# Replacements in an antibody Fv modelled against an ESAT-6-like protein

Target, an ESAT-6-like protein from Nocardiaceae: MRCDPEQMHATATRISDLADEFWDDVETLRRDAESLMTAEWTGDASRTHAALWAEWVDSARQVAGALTEDAGLLHQAATEYRRTDDQNAGSISGTRLNMDF

Starting Fv: VH: DVQLQESGPSLVKPSQTLSLTCSVTGDSITSDYWSWIRKFPGNRLEYMGYVSPSGDTYYNPSLKSRISITRDTSKNQYYLDLNSVTTEDTATYYCANYTKLYWGQGTLVTVSA VL: DIVLTQSPATLSVTPGNSVSLSCRASQSVFILLHWYQQKSHESPRLLIKYSRESGSGIPSRFRGRGRGTRFRLSINSVETEDFGMYFCQQSLRNPATFGGGTKLEIK

In silico complex, binder last:
Amino acid sequence: MRCDPEQMHATATRISDLADEFWDDVETLRRDAESLMTAEWTGDASRTHAALWAEWVDSARQVAGALTEDAGLLHQAATEYRRTDDQNAGSISGTRLNMDF
Amino acid sequence: DVQLQESGPSLVKPSQTLSLTCSVTGDSITSDYWSWIRKFPGNRLEYMGYVSPSGDTYYNPSLKSRISITRDTSKNQYYLDLNSVTTEDTATYYCANYTKLYWGQGTLVTVSA
Amino acid sequence: DIVLTQSPATLSVTPGNSVSLSCRASQSVFILLHWYQQKSHESPRLLIKYSRESGSGIPSRFRGRGRGTRFRLSINSVETEDFGMYFCQQSLRNPATFGGGTKLEIK
């Protein structure tokens, strides 16, 4: 499905909001996991859980990175679509844009 | 809490291998990602790489194949080897962890003839 | 690599006054931006992680904010022990990268 530039920007904003919500959930889970590890777990089981948690946090970082990149690419595409509509075909300035949200 | 301490020679000759040890206390090196970071004269910091809980590594492409990070889980230590050093590798070297973002004290390594 | 630009390079302040330090990223780092303090002859100390979360034992006068490409560290009522270097670091994309630092010094 193709969107007009305004819908592309709105979709990109929704993706950025999803990244925020995802990371809030990551932080909530982190606090719960750390409380459990310090209060109830000791020894090898606690160290194994901490390792899995650290690896999960790095995977979460990669997801946040992908969502952030997707939102940025969608903003860029919407901007270039509007610029092309305002300018003659075949003249598109820049192939790299800021991914600021 | 977690403490990290770097150790190794403070002087290395050009073309040799710079080898450092990070000794970790208060946590297991298999429970987090463990990094090497260096600070050049002039306050520029460079992230060098890490070893994961499973023993997998990541290296900054700027170091190409010159870098190796290894560990000895029985000693709770991890290591940096940087091959073919030049005077441009003179820096303070730090070990650090991922989830707590704590740094060791750092060790200055000078590369000179 | 994501470039982090810190400004100002040096900030002179009288103790008791408040300051704000800037970190700008060349592309979005979301909220995966951390602040460290490094005093002379000491290792870096985590102040703020993930843009706004205080590190363990960090005084409440240190506050972070920002998202995307623009981040700030505020220090309310600067104390004499606050003088030193301040670095930002992004961890969204490998390799992690650092800003060039801001030196906070007594006016």

The site was a helical surface spanning Ser16 to Glu34 and Arg47 to Glu69, where charged residues surrounded Trp23 and several alanines. Binder residues carry H: (heavy chain) or L: (light chain), target residues have no prefix, and numbering is sequential along each chain.

All structures and outcomes were computed, and none was confirmed by experiment. Each trial was built on the reference, the best design up to that point, and compared with it.

## Trial 1: H:Asp56

Predicted binding after replacing H:aspartate 56 with serine was on par with the reference. Neither side chain at this CDR-H2 position had a stable target contact, and H:Thr99 lost its contact with Ala54 at no evident cost. The aspartate stayed.

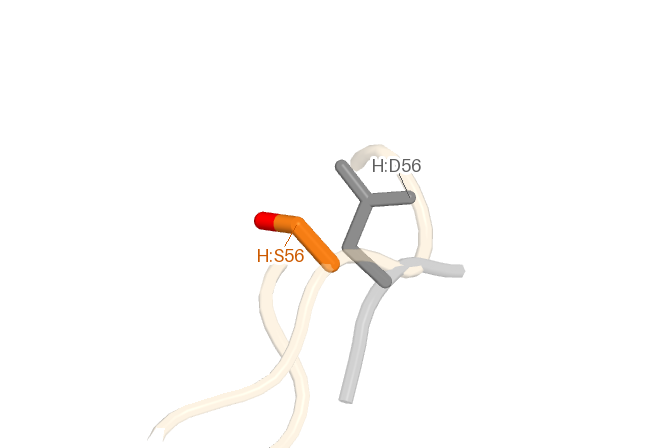
H:aspartate 56 to serine, with no target residue near enough to draw; close-ups show old side chains in gray, new ones in orange and target residues in blue. In every panel, a dashed line is a polar contact in that particular model; only those that persist from model to model count as bonds in the text.

## Trial 2: L:Arg93 and L:Ala96

Together, L:arginine 93 to leucine and L:alanine 96 to serine made the Fv bind better in the model. In CDR-L3, the arginine's salt bridge to Glu69 gave way to leucine packing against Gly65 and Glu69. Position 96 made no lasting contact either way, and L:Leu32 lost contact with Arg61.

Glycine leaves the helix surface open, which may suit a nonpolar side chain, but neither replacement could be credited alone. Both entered the reference.

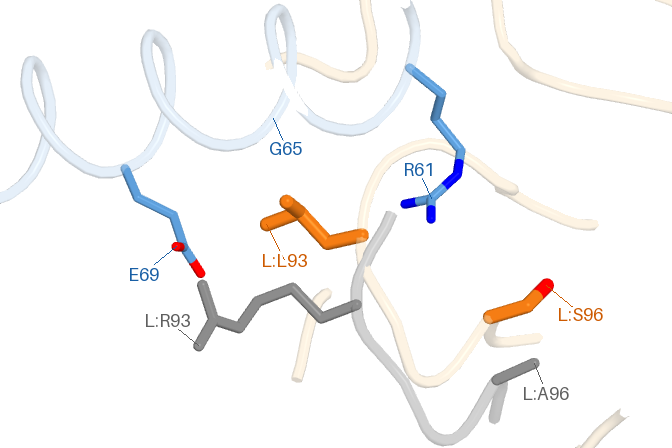
L:arginine 93 to leucine and L:alanine 96 to serine, with target Arg61, Gly65 and Glu69.

## Trial 3: H:Ser28

After H:serine 28 to aspartate, computed binding was essentially unchanged. Both CDR-H1 residues only grazed Arg47, and the added negative charge formed no salt bridge with it. The serine was retained.

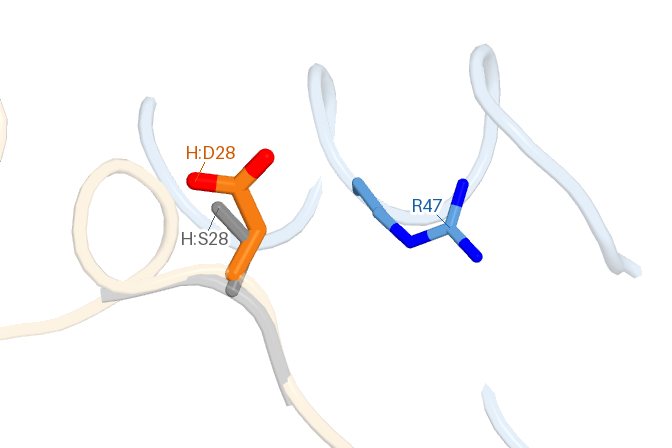
H:serine 28 to aspartate, with target Arg47.

## Trial 4: H:Ser54

The Fv was modified by H:serine 54 to glycine, and its predicted affinity held steady. This CDR-H2 position had only marginal contact with Glu55 before and after, suggesting that the hydroxyl contributed little. The reference did not change.

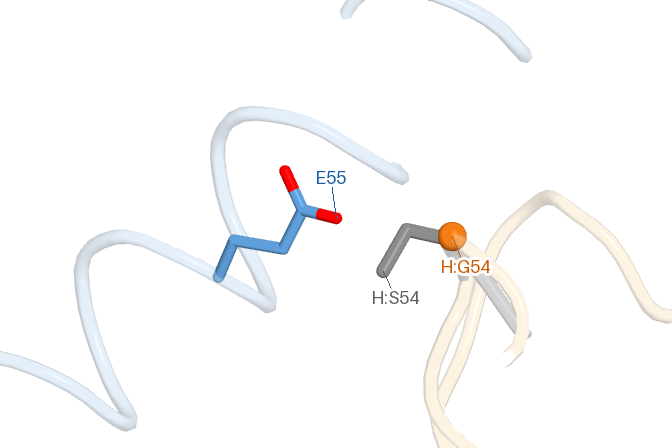
H:serine 54 to glycine, with target Glu55.

## Trial 5: H:Asp56

Modelled binding after H:aspartate 56 to threonine was better than that of the reference. Threonine had no stable target contact either, although on the other chain L:Glu53 gained contact with Arg31.

The contacts did not explain the gain. Nor did charge removal alone, since serine had made no difference. The threonine was carried forward.

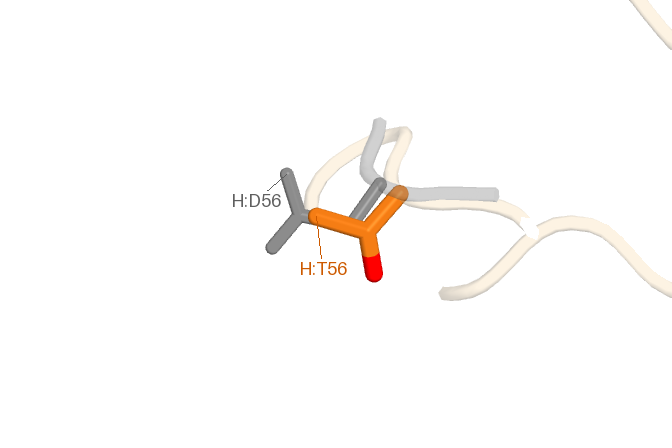
H:aspartate 56 to threonine, with no target residue near enough to draw.

## Trial 6: L:Tyr50

Replacing L:tyrosine 50 with arginine made the Fv bind worse in the prediction. The CDR-L2 tyrosine had rested against Trp23, Glu27 and Arg30. Arginine formed a salt bridge with Glu27, but left Trp23 and put a positive charge beside Arg30. Elsewhere, L:Phe30 gained contact with Trp23 and L:Glu53 lost its packing against Arg31.

The lost aromatic contact and the repulsion probably outweighed the new bridge. The tyrosine stayed.

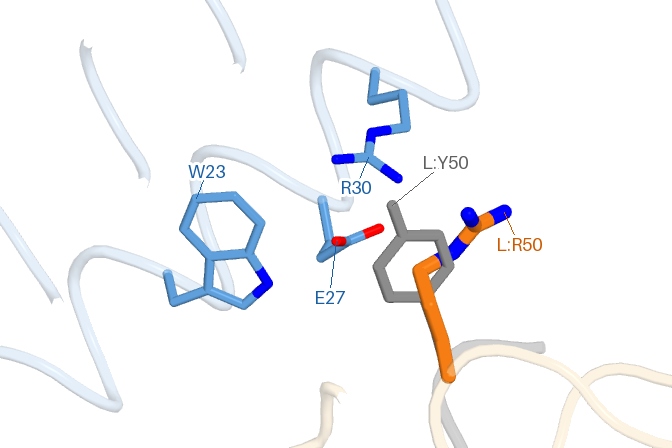
L:tyrosine 50 to arginine, with target Trp23, Glu27 and Arg30.

## Trial 7: L:Phe30

After L:phenylalanine 30 to glutamate, predicted binding was sharply reduced. The CDR-L1 ring had lain against Ala19 and Asp20, whereas the variant could not be placed reliably on the target. Losing nonpolar surface and bringing a carboxylate toward Asp20 could both have contributed. The replacement was dropped.

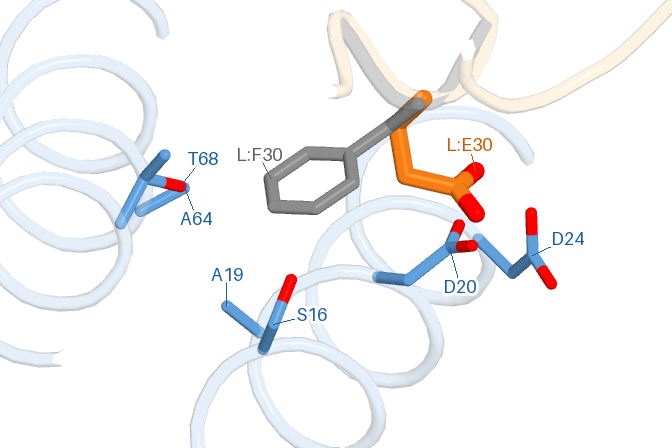
L:phenylalanine 30 to glutamate, overlaid on the earlier pose, with target residues including Ala19, Asp20 and Ala64.

## Trial 8: L:Ile31

The Fv received L:isoleucine 31 to threonine, and its computed affinity rose. Isoleucine in CDR-L1 had pressed against Trp23 and Glu27, while threonine hydrogen-bonded to both and stayed packed against Glu27. L:Phe30 gained contact with Trp23, framework L:Arg67 added a hydrogen bond to the Asp20 backbone, and L:Tyr50 lost contact with Glu27.

A smaller, less hydrophobic residue may have fitted better beside the carboxylate. This variant became the reference.

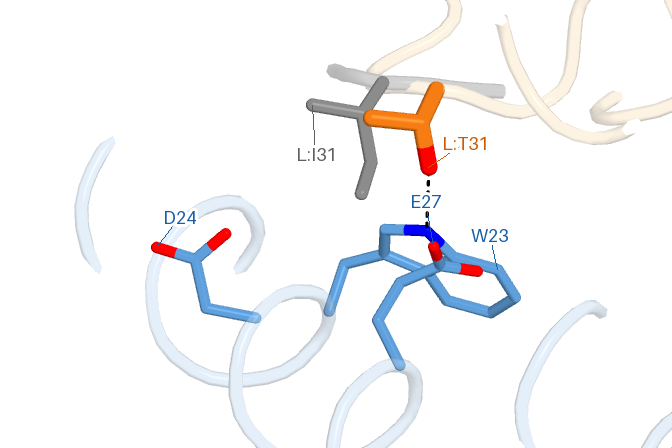
L:isoleucine 31 to threonine, with target Trp23, Asp24 and Glu27.

## Trial 9: H:Tyr33 and L:Leu93

Predicted binding after H:tyrosine 33 to lysine and L:leucine 93 to aspartate was far worse than that of the reference. The CDR-H1 tyrosine had covered Ala54, Glu55 and Asp58, and the leucine Gly65 and Glu69. The variant had no dependable pose.

Lysine gave up the ring, and aspartate would have faced the like-charged Glu69, so either could have been responsible. Neither was kept.

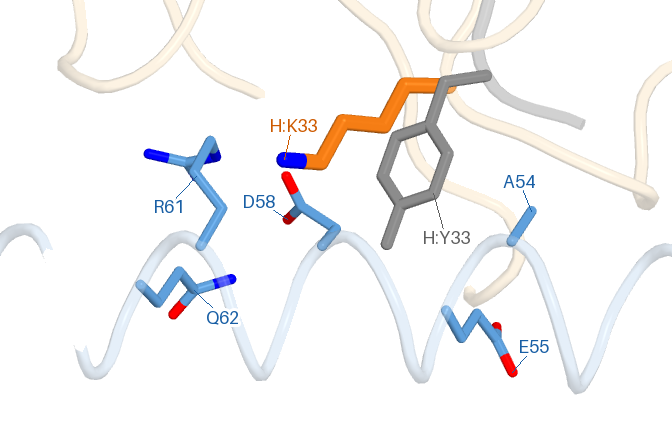
H:tyrosine 33 to lysine, overlaid on the earlier pose, with target residues including Ala54, Glu55 and Asp58.

## Trial 10: L:Phe30

Replacing L:phenylalanine 30 with leucine made the Fv bind far worse in the model. Phenylalanine had spanned Ala19, Asp20, Trp23 and Ala64, and with leucine the complex could not be modelled with confidence. Read alongside the glutamate result, this suggested that the ring's size and flat shape mattered beyond hydrophobicity. Phenylalanine remained.

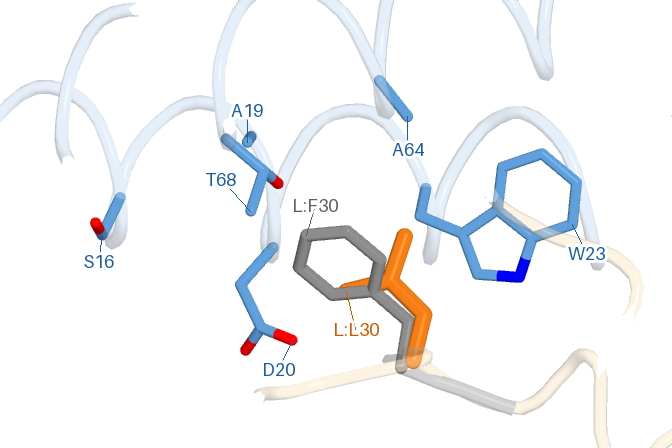
L:phenylalanine 30 to leucine, overlaid on the earlier pose, with target residues including Ala19, Asp20, Trp23 and Ala64.

## Trial 11: L:Thr31

After L:threonine 31 to glycine, computed binding was about the same. Glycine only brushed Trp23 and Glu27, without either hydrogen bond. L:Arg67 lost its salt bridge to Asp24, and L:Glu53 no longer lay close to the like-charged Glu27.

The hydrogen bonds thus appeared dispensable, and the earlier gain may have come mainly from removing isoleucine's bulk. Threonine stayed in the reference.

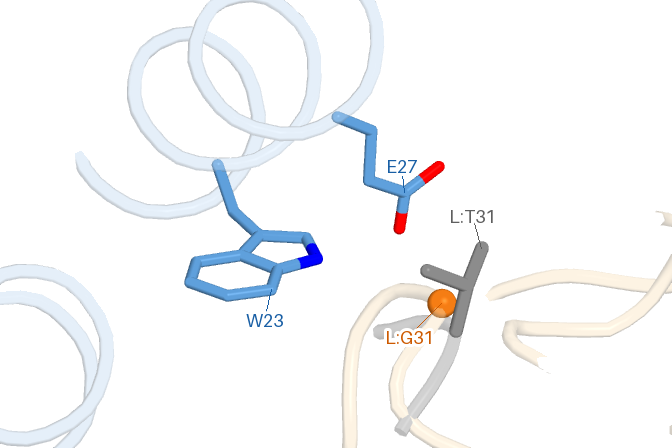
L:threonine 31 to glycine, with target Trp23 and Glu27.

## Trial 12: H:Tyr33 and L:Tyr50

The Fv was modified by H:tyrosine 33 to isoleucine and L:tyrosine 50 to aspartate, and its predicted affinity fell. Isoleucine kept Asp58 but lost Ala54 and Glu55. Aspartate lost Trp23 and hardly reached Arg30. The contacts of L:Leu32 with Arg61 and L:Glu53 with Arg31 also disappeared.

New hydrogen bonds from H:Ser52 and H:Ser54 to Glu55 apparently did not compensate for the lost packing. The two replacements could not be weighed separately, and both were discarded.

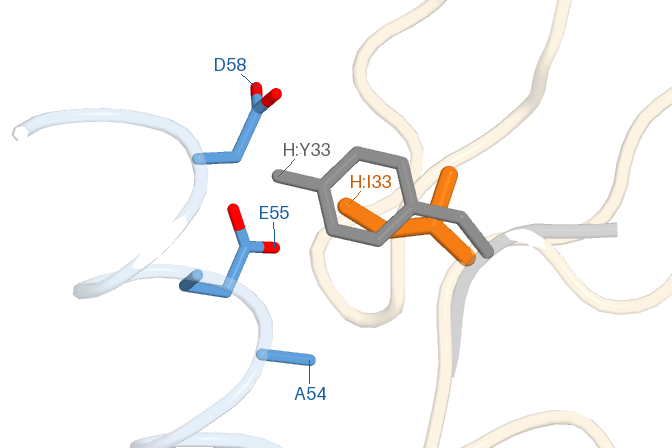
H:tyrosine 33 to isoleucine, with target Ala54, Glu55 and Asp58.

## Trial 13: L:Leu32 and L:Leu93

Modelled binding after L:leucine 32 to phenylalanine and L:leucine 93 to arginine was far below that of the reference. Phenylalanine in CDR-L1 kept the leucine's contacts with Trp23 and Arg61. Arginine still lay against Gly65, hydrogen-bonded to its backbone and restored the salt bridge to Glu69.

These contacts did not account for so large a loss, though the larger ring may have crowded its site. Both leucines were retained.

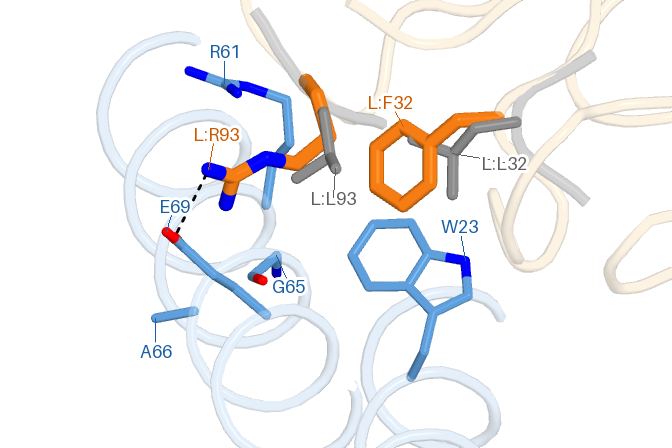
L:leucine 32 to phenylalanine and L:leucine 93 to arginine, with target residues including Trp23, Arg61, Gly65 and Glu69.

## Trial 14: H:Tyr33 and L:Leu92

Together, H:tyrosine 33 to leucine and L:leucine 92 to tyrosine made the Fv bind far worse in the prediction. The new leucine reached only Ala54, giving up Glu55 and Asp58, while H:Ser52 and H:Ser54 again hydrogen-bonded to Glu55. The CDR-L3 tyrosine preserved the backbone hydrogen bond to Arg61 and the packing against Ala64 and Gly65. It added hydrogen bonds to Thr68 and to the Ala64 and Gly65 backbone, but L:Leu93 lost Glu69.

Extra hydrogen bonds again seemed a poor trade for packing, although the loss could not be assigned to one replacement. Neither was adopted.

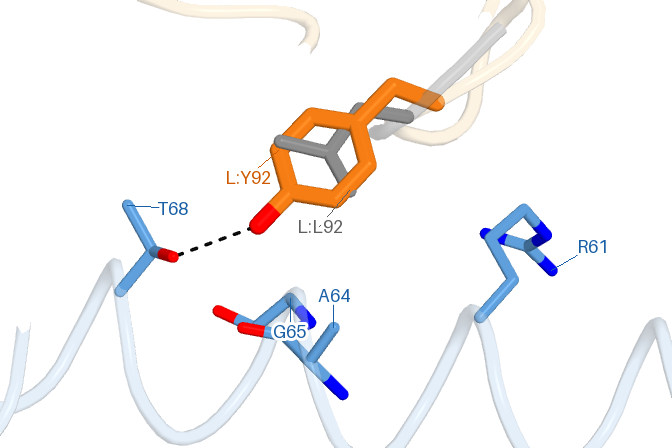
L:leucine 92 to tyrosine, with target Arg61, Ala64, Gly65 and Thr68.

## Trial 15: L:Glu53

After L:glutamate 53 to tyrosine, predicted binding was greatly reduced. Despite lying near Glu27, the CDR-L2 glutamate had formed salt bridges with Arg30 and Arg31. The variant took a different pose, with the tyrosine hydrogen-bonded to Asp20 and lying against Trp23, Ala64, Gly65 and Thr68.

The salt bridges may have helped fix the Fv's orientation, or the new ring may have competed for the Trp23 patch. Glutamate was kept.

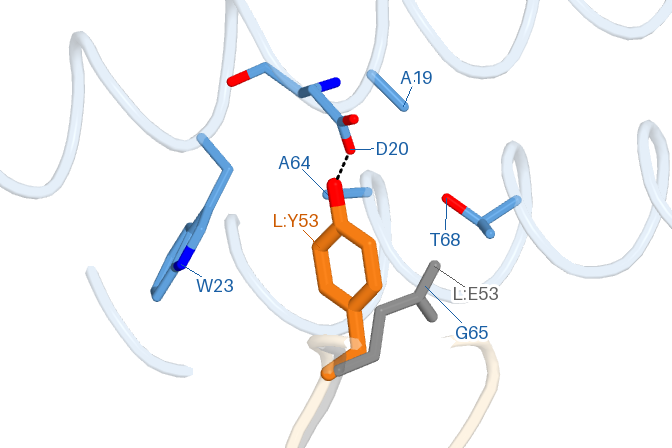
L:glutamate 53 to tyrosine, with the old binder overlaid on the new pose and target residues including Asp20, Trp23, Ala64 and Thr68.

## Trial 16: H:Tyr98 and L:Phe30

The Fv received H:tyrosine 98 to arginine and L:phenylalanine 30 to valine, and its computed affinity fell steeply. The CDR-H3 tyrosine had hydrogen-bonded to Arg61, and the phenylalanine had covered Ala19, Asp20, Trp23 and Ala64. No reliable pose emerged for the variant.

Earlier results at L:Phe30 suggested that valine could suffice to explain this, though arginine might also have repelled Arg61. The reference stood.

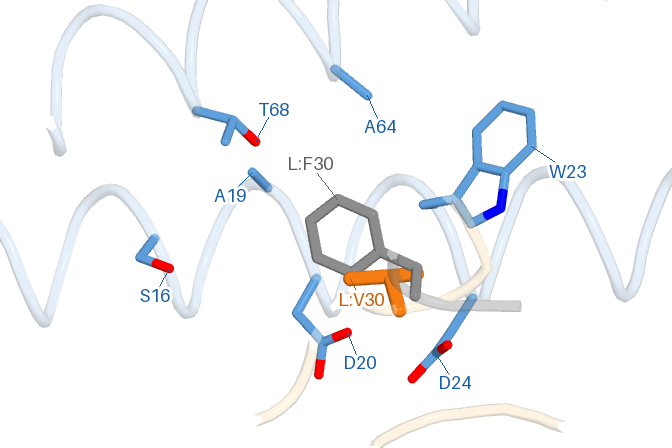
L:phenylalanine 30 to valine, with target residues including Ala19, Asp20, Trp23 and Ala64.

## Trial 17: H:Ser31

Predicted binding after H:serine 31 to phenylalanine matched that of the reference. The CDR-H1 serine had skimmed Arg47, Ala50, Ala51 and Ala54, whereas the ring settled against Arg47, Thr48 and Ala51. The added contact brought no evident benefit, perhaps because it lay at the rim of the interface. Serine stayed.

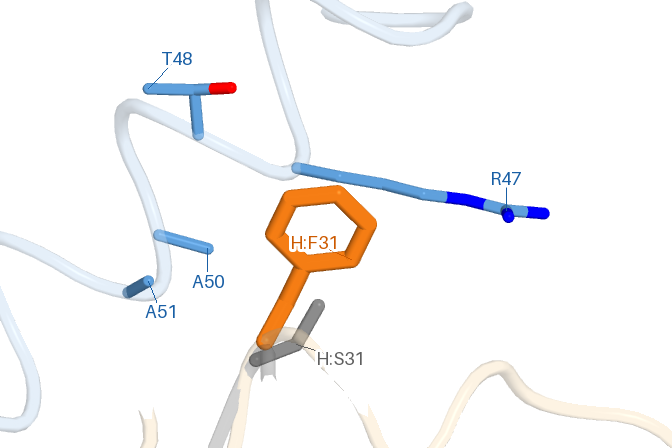
H:serine 31 to phenylalanine, with target Arg47, Thr48, Ala50 and Ala51.

## The final design

The best design came from trial 8 and carried H:Thr56, L:Thr31, L:Leu93 and L:Ser96. Its predicted binding was far better than that of the starting Fv, and its modelled interface was moderately confident.

Final Fv: VH: DVQLQESGPSLVKPSQTLSLTCSVTGDSITSDYWSWIRKFPGNRLEYMGYVSPSGTTYYNPSLKSRISITRDTSKNQYYLDLNSVTTEDTATYYCANYTKLYWGQGTLVTVSA VL: DIVLTQSPATLSVTPGNSVSLSCRASQSVFTLLHWYQQKSHESPRLLIKYSRESGSGIPSRFRGRGRGTRFRLSINSVETEDFGMYFCQQSLLNPSTFGGGTKLEIK

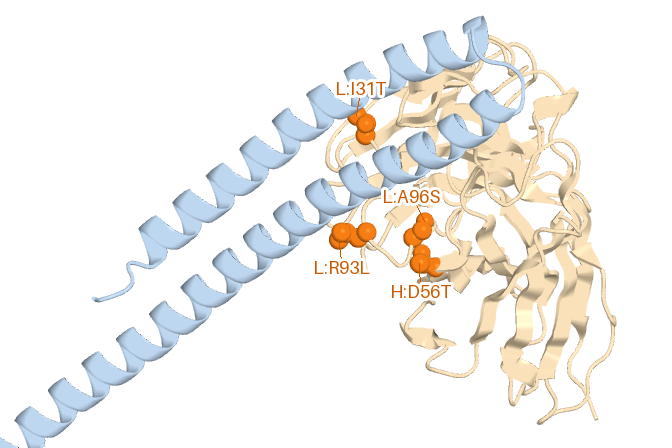
The whole final complex, with the target in pale blue, the binder in pale orange and side chains that differ from the start as orange spheres.

## What the target wants from a binder

The predictions favored aromatic cover around Trp23. The clearest requirement was the ring of L:Phe30 over Ala19, Asp20, Trp23 and Ala64, where neither leucine nor glutamate could substitute. Next to it, they favored tyrosine at L:50, a small residue at L:31, and glutamate at L:53 facing Arg30 and Arg31. Framework L:Arg67 paired with Asp20 and Asp24 but was never varied.

Along the stretch from Ala54 to Glu69, they favored keeping H:Tyr33, H:Tyr98, L:Leu32, L:Leu92 and L:Leu93, although these positions were changed only in paired replacements. Threonine at H:56 helped for reasons the contacts did not reveal, while the replacements tried at H:28, H:31 and H:54 made little difference.

The changes to avoid, on these predictions, were removing the central aromatic rings, placing a like charge beside Asp20, Arg30 or Glu69, and trading established packing for extra hydrogen bonds or salt bridges.